# A nanobody against a Saccharibacillus FeS cluster biogenesis protein

A loop glutamate stands out at this binding site, where several residues from two of the starting nanobody's loops converge on it. It belongs to our target, an FeS cluster biogenesis domain-containing protein from Saccharibacillus.

Target sequence, possibly one domain of the protein: MRIQMDDYTESKIKEKIGDRPGSLRLVYDTINCGCNGVVTLQIADKPWETDVPVESDTFEVWTDRQQEQQFDPVMKLEADRDYPSFKLSSDGAVFSRNLRVTDLRE

Starting nanobody, 118 residues: ELQLVESGGGLVQAGGSLTVSCAASGFDIFYLGMGWSRQAPGKERELVAYIWVDGTALYEDTVKGRFTISRDNAKNTLYLQMNSLKPEDTAMYYCARGMDPGEPGTYWGQGTQVTVSG

The structures and the effects of each change are inferred by computation, not measured. Numbering runs sequentially along each chain and follows no antibody scheme.

The glutamate is target E60. At the start it meets Y31, L32 and G33 of the binder's CDR1, and Y50 and V53 of CDR2, while CDR3 reaches target D57. Each variant is built on the best design so far, called the reference, and compared with it. All changes are in the binder.

## CDR3 and target residues 55 to 57

R97L replaces a CDR3 arginine that rests against target D57, forming a salt bridge with it and a hydrogen bond to its backbone. The variant is predicted to perform worse than the reference and is set aside. No reliable binding pose emerges, plausibly because leucine offers the aspartate neither a positive charge nor a side-chain hydrogen bond.

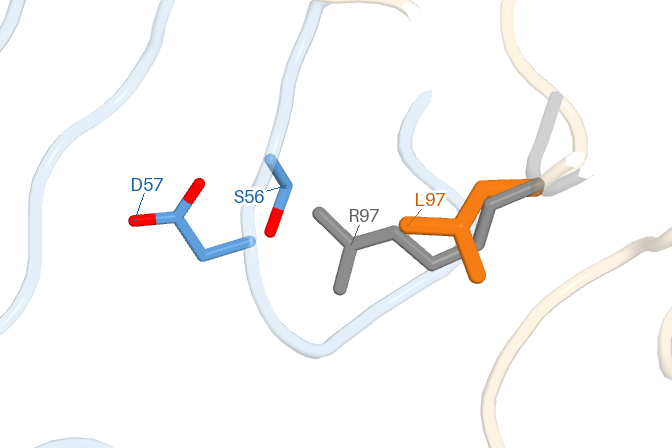
R97L on the reference pose near target S56 and D57, with the old side chain gray, the new one orange and target residues blue. In every panel, a dashed line is a polar contact in that particular model; only those that persist from model to model count as bonds in the text.

G105K puts a lysine in place of a CDR3 glycine that only grazes target E55. Predicted affinity is neither gained nor lost, so glycine stays. The lysine finds no lasting partner, which may explain why its charge brings no benefit. Elsewhere, binder V53 gains a backbone hydrogen bond to target E60, and binder W52 loses contact with target P47.

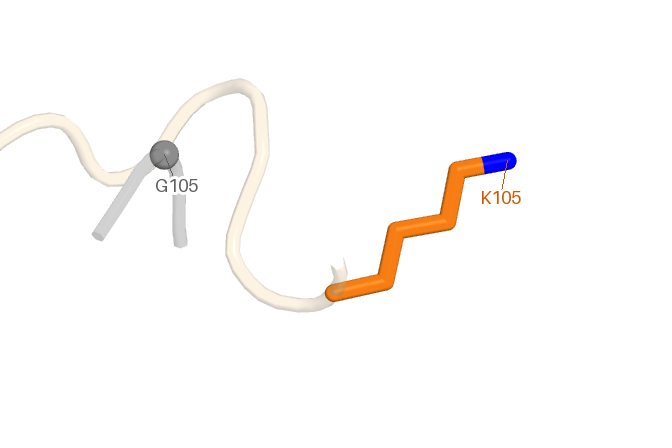
G105K, with the old binder overlaid on the new pose and no target residue near enough to draw.

## Around target E60 and W62

G33Y introduces a large aromatic ring at a CDR1 glycine whose backbone hydrogen-bonds to target E60. With this change, affinity is expected to decrease, and the reference stands. The binder can no longer be placed with confidence, suggesting that the ring is too large for the space beside the glutamate.

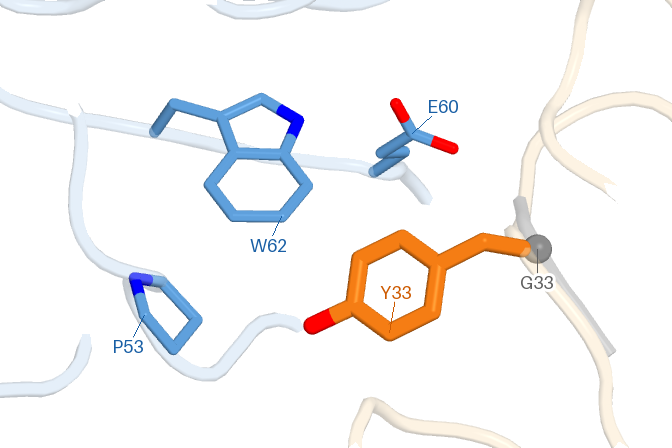
G33Y beside target P53, E60 and W62.

G33S gives the same glycine, with its backbone bond to target E60, a short hydroxyl-bearing side chain. Modelled binding goes up, and this variant becomes the reference. Serine keeps the backbone bond and adds a side-chain hydrogen bond to E60. The likely advantage is a donor that suits a carboxylate and takes up little room.

Other contacts shift too. Binder D54 and T56 now meet target K46, binder V53 trades target S23 for P21, and binder R97 stops packing against target D57.

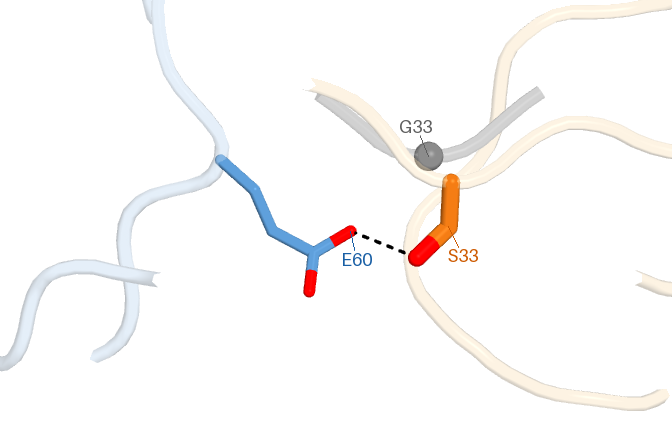
G33S beside target E60.

M99I puts a branched side chain in place of a CDR3 methionine that lies against target P53, E60 and W62. The variant is predicted to perform on par with the reference, which keeps its methionine. Isoleucine retains only the contact with target W62, so the others probably contribute little.

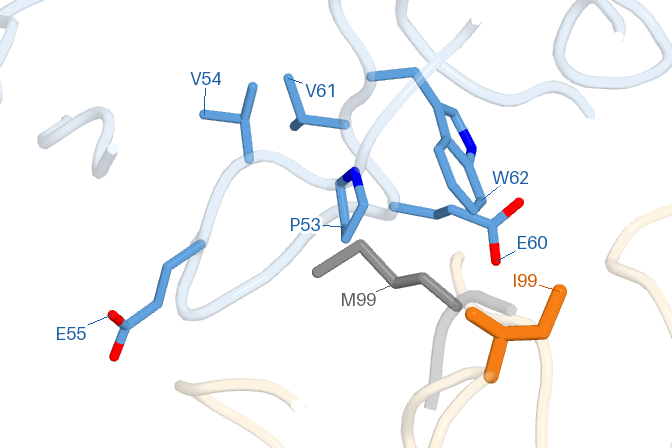
M99I among target residues including P53, E60 and W62.

S33I exchanges the serine that hydrogen-bonds to target E60 for a hydrophobic residue. A great deal of predicted affinity is lost, and serine stays. No convincing complex forms in the prediction. Isoleucine lacks the hydroxyl and branches close to the backbone, so it probably crowds the carboxylate without giving it a polar partner.

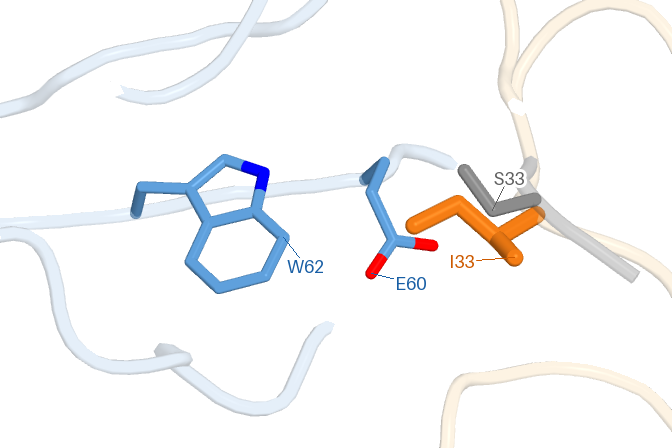
S33I beside target E60 and W62.

M99Y tests an aromatic ring where methionine touches target P53, E60 and W62. Affinity is expected to stay about level, and the change is not adopted. Like isoleucine, tyrosine contacts only target W62. This position seems to tolerate quite different shapes among largely hydrophobic side chains.

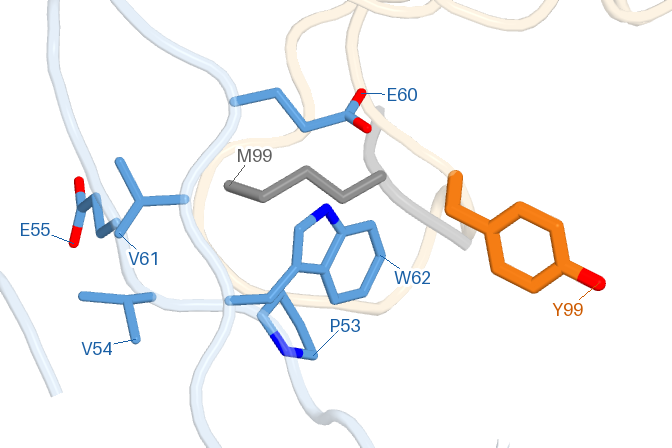
M99Y among target residues including P53, E60 and W62.

## CDR1 and the surface around target F59

Y31E makes an acid of a tyrosine that nestles against target F59 and the helix residues K14 and I17, and shares a backbone-to-backbone hydrogen bond with target E60. Computed binding drops sharply, so tyrosine is retained. The variant has no dependable pose. Glutamate probably cannot replace the ring's broad packing against isoleucine and phenylalanine, even with a target lysine nearby to complement its charge.

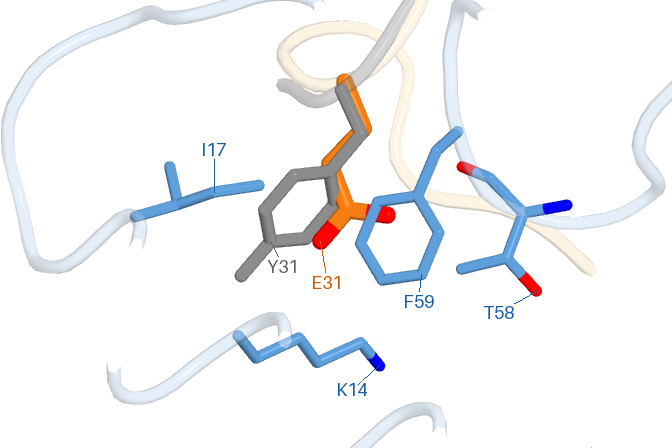
Y31E on the reference pose, with target K14, I17, T58 and F59.

L32F enlarges a leucine that, in the current reference, contacts target F59 and E60. The variant is predicted to outperform the reference and takes its place. Phenylalanine keeps both contacts and also covers target T58, although binder R97 loses a hydrogen bond to the backbone of target S56. A broad, flat ring probably fits this stretch of loop more fully than leucine does.

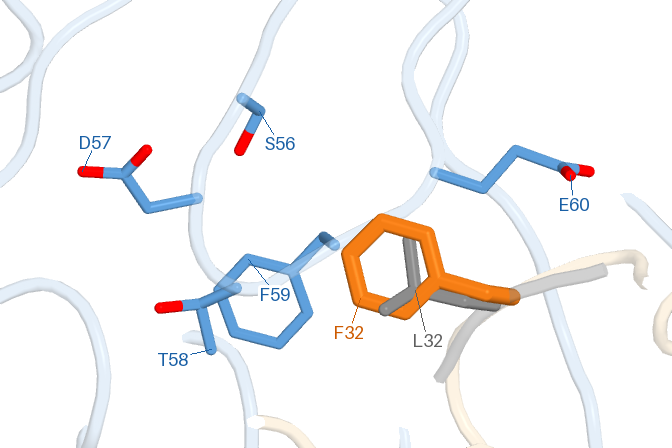
L32F along the target stretch from S56 to E60.

F32N replaces that ring, lying across target T58, F59 and E60, with a small amide. The result is a large loss of predicted affinity, and phenylalanine stays. The binder's placement becomes uncertain. Taken together, leucine, phenylalanine and asparagine suggest that this position rewards ample nonpolar surface.

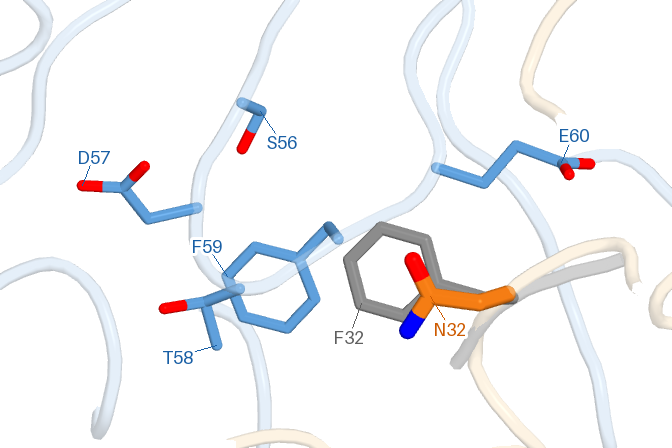
F32N on the reference pose, along target S56 to E60.

## CDR2, CDR1 and the target loops they face

D54N removes the charge from a CDR2 aspartate that leans on target K46, leaving its size nearly unchanged. Affinity is expected to increase, and the change is carried forward. Asparagine touches both target D45 and K46, while binder T56 loses a hydrogen bond to that lysine. An acid beside a lysine looks attractive, but the target's own D45 is also close, and a neutral amide probably avoids its repulsion.

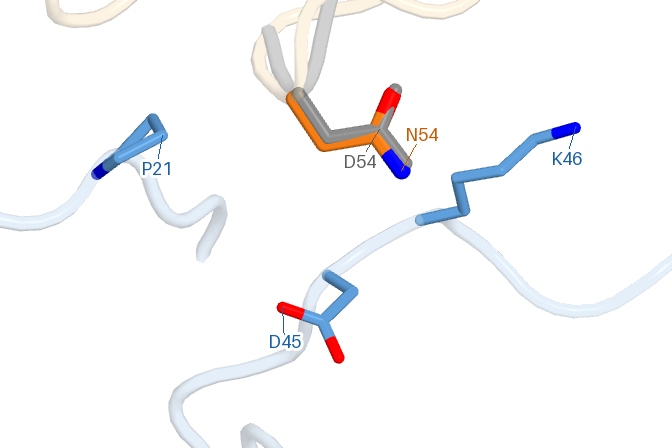
D54N beside target P21, D45 and K46.

N54K puts a long, positive side chain where asparagine meets target D45 and K46. Modelled binding falls steeply, and asparagine remains. No trustworthy pose is found. Lysine may be too long for the space or be repelled by target K46, consistent with a preference for a compact, neutral residue beside these opposite charges.

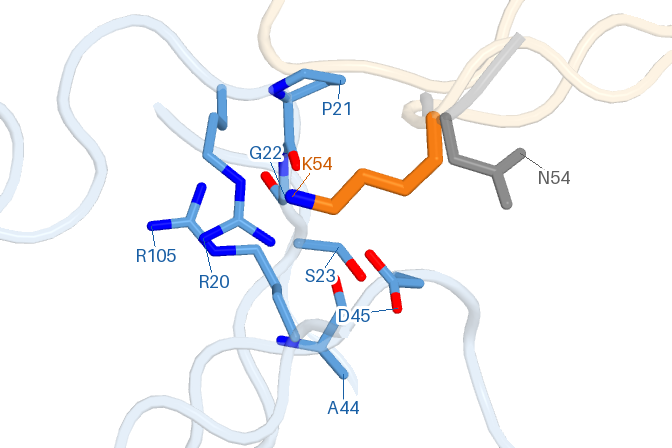
N54K on the reference pose, near target residues including P21, G22, S23 and D45.

F27G/V53A trims two side chains. In CDR1, F27 only brushes target D57, while in CDR2, V53 sits against target G22 and S23. The variant is predicted to perform far worse than the reference, and neither change is kept.

Glycine makes no stable target contact, and alanine merely skims target P21, G22 and S23. Binder N54 loses target D45, while binder R97 regains its hydrogen bond to the backbone of target S56. Looser packing at position 53 could be responsible, but F27 might also support the shape of CDR1. This variant cannot separate the two effects.

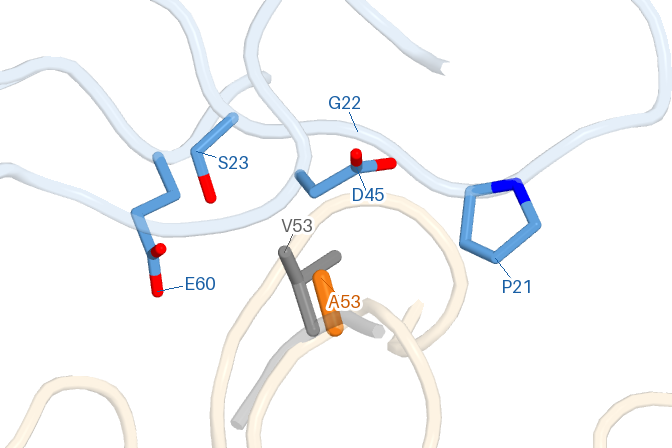
The V53A change, with target P21, G22, S23, D45 and E60.

S33N offers a larger polar group in place of the serine that bonds to target E60 through both backbone and side chain. Predicted affinity is lost, so the reference keeps serine. Asparagine preserves both kinds of hydrogen bond and also presses against E60, so the contacts alone do not explain the decline. Alongside tyrosine and isoleucine, it suggests that there is little room here for anything larger than serine.

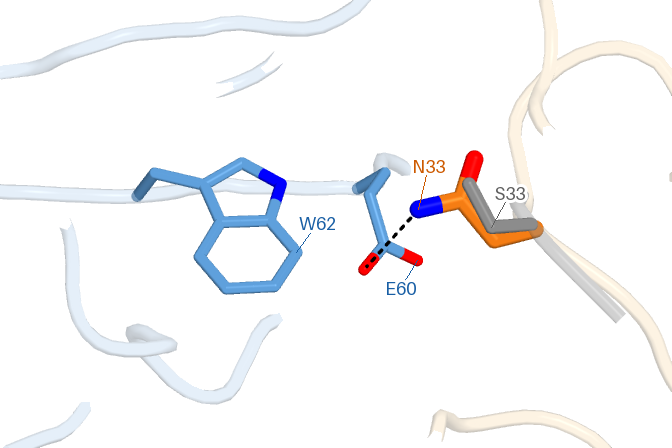
S33N beside target E60 and W62.

Y50W/T56D alters two CDR2 residues with only glancing contacts, Y50 with target E60 and T56 with target K46. With the pair in place, affinity is expected to rise, and both changes enter the reference. Tryptophan has no persistent target contact, whereas aspartate packs against K46 and forms a salt bridge with it. That bridge is a plausible explanation, but neither change is tested alone, and tryptophan could act indirectly by shaping the binder.

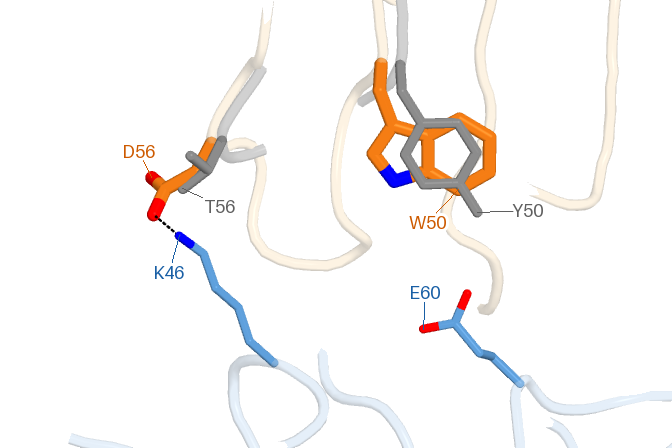
Y50W/T56D, with target K46 and E60.

F30S/F32L removes two CDR1 rings: F30 covers target D19, R20 and P21, and F32 covers target T58, F59 and E60. Computed binding goes down by a wide margin, and both rings are retained. The prediction settles on no clear pose, probably because packing is reduced on two target loops at once. The earlier comparison already favors phenylalanine over leucine at position 32, so the cost of F30S alone is unknown.

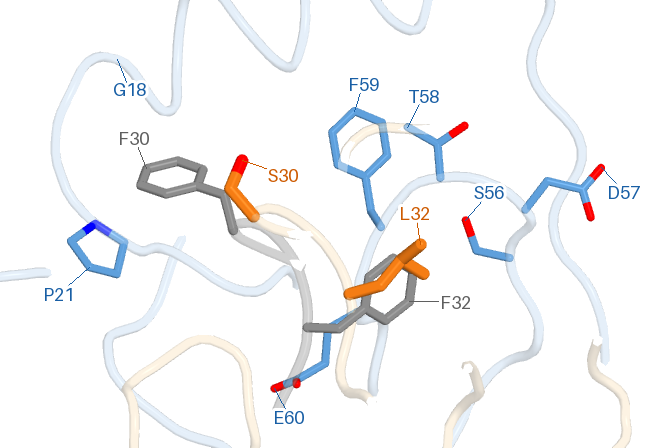
F30S/F32L, with target G18, P21 and the stretch from S56 to E60.

N54W brings a bulky indole to the position where asparagine contacts target D45 and K46. The variant is predicted to bind less well than the reference and is not kept. Tryptophan lies against target K46 and P47, and binder W52 loses those very contacts. Binder V53 exchanges target G22 for E60, and binder M99 gains target P53 and E60. The new ring seems to displace its neighbor from a surface that was already covered.

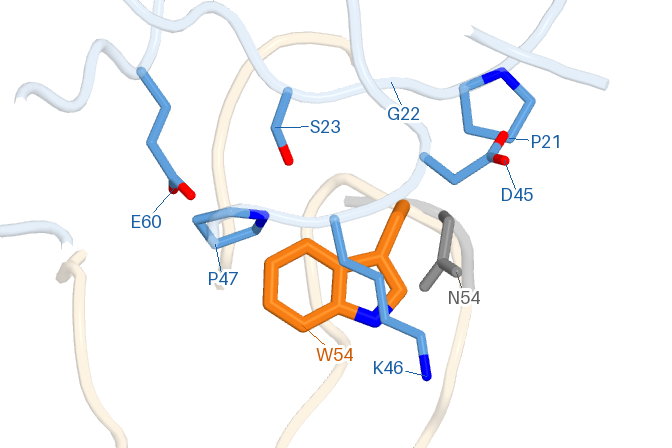
N54W among target residues including G22, D45, K46 and P47.

## The whole interface

The best design overall carries L32F/G33S/Y50W/D54N/T56D. It is predicted to bind far better than the starting nanobody, and its interface is modelled with confidence.

Final sequence: ELQLVESGGGLVQAGGSLTVSCAASGFDIFYFSMGWSRQAPGKERELVAWIWVNGDALYEDTVKGRFTISRDNAKNTLYLQMNSLKPEDTAMYYCARGMDPGEPGTYWGQGTQVTVSG

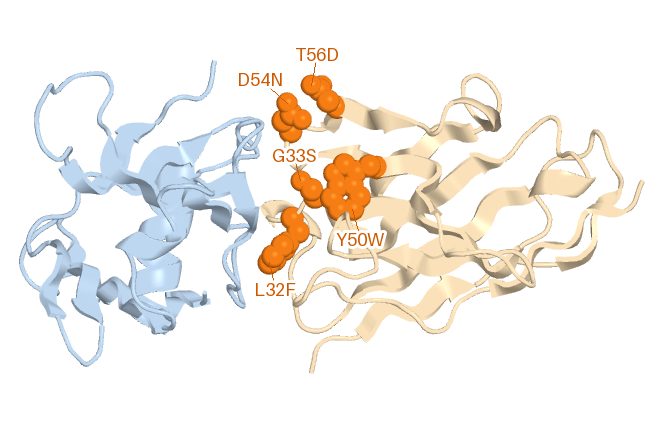
The final complex, with the target pale blue, the binder pale orange and side chains that differ from the start shown as orange spheres.

The predictions favor an interface carried by CDR1 and CDR2. In CDR1, they favor a run of aromatic residues: F30 on target D19 to P21, Y31 on target K14, I17 and F59, and F32 on target T58 to E60. The evidence is most direct for positions 31 and 32. Next to them, position 33 does best with serine, a small hydrogen-bond donor for target E60.

In CDR2, the favored design packs W52 against target K46 and P47, and V53 against target G22 and S23. Position 54 prefers a compact, neutral amide beside target D45 and K46. An acid at position 56 pairs with that lysine, though its predicted benefit is seen only together with Y50W. CDR3 tolerates the changes tried at positions 99 and 105, but the early result at 97 argues for keeping arginine, even though it is not among the final design's main contacts.

The predictions argue against replacing the rings at 31 and 32 with smaller polar residues, going larger than serine at 33, placing charge or bulk at 54, and trimming 27 and 53 together.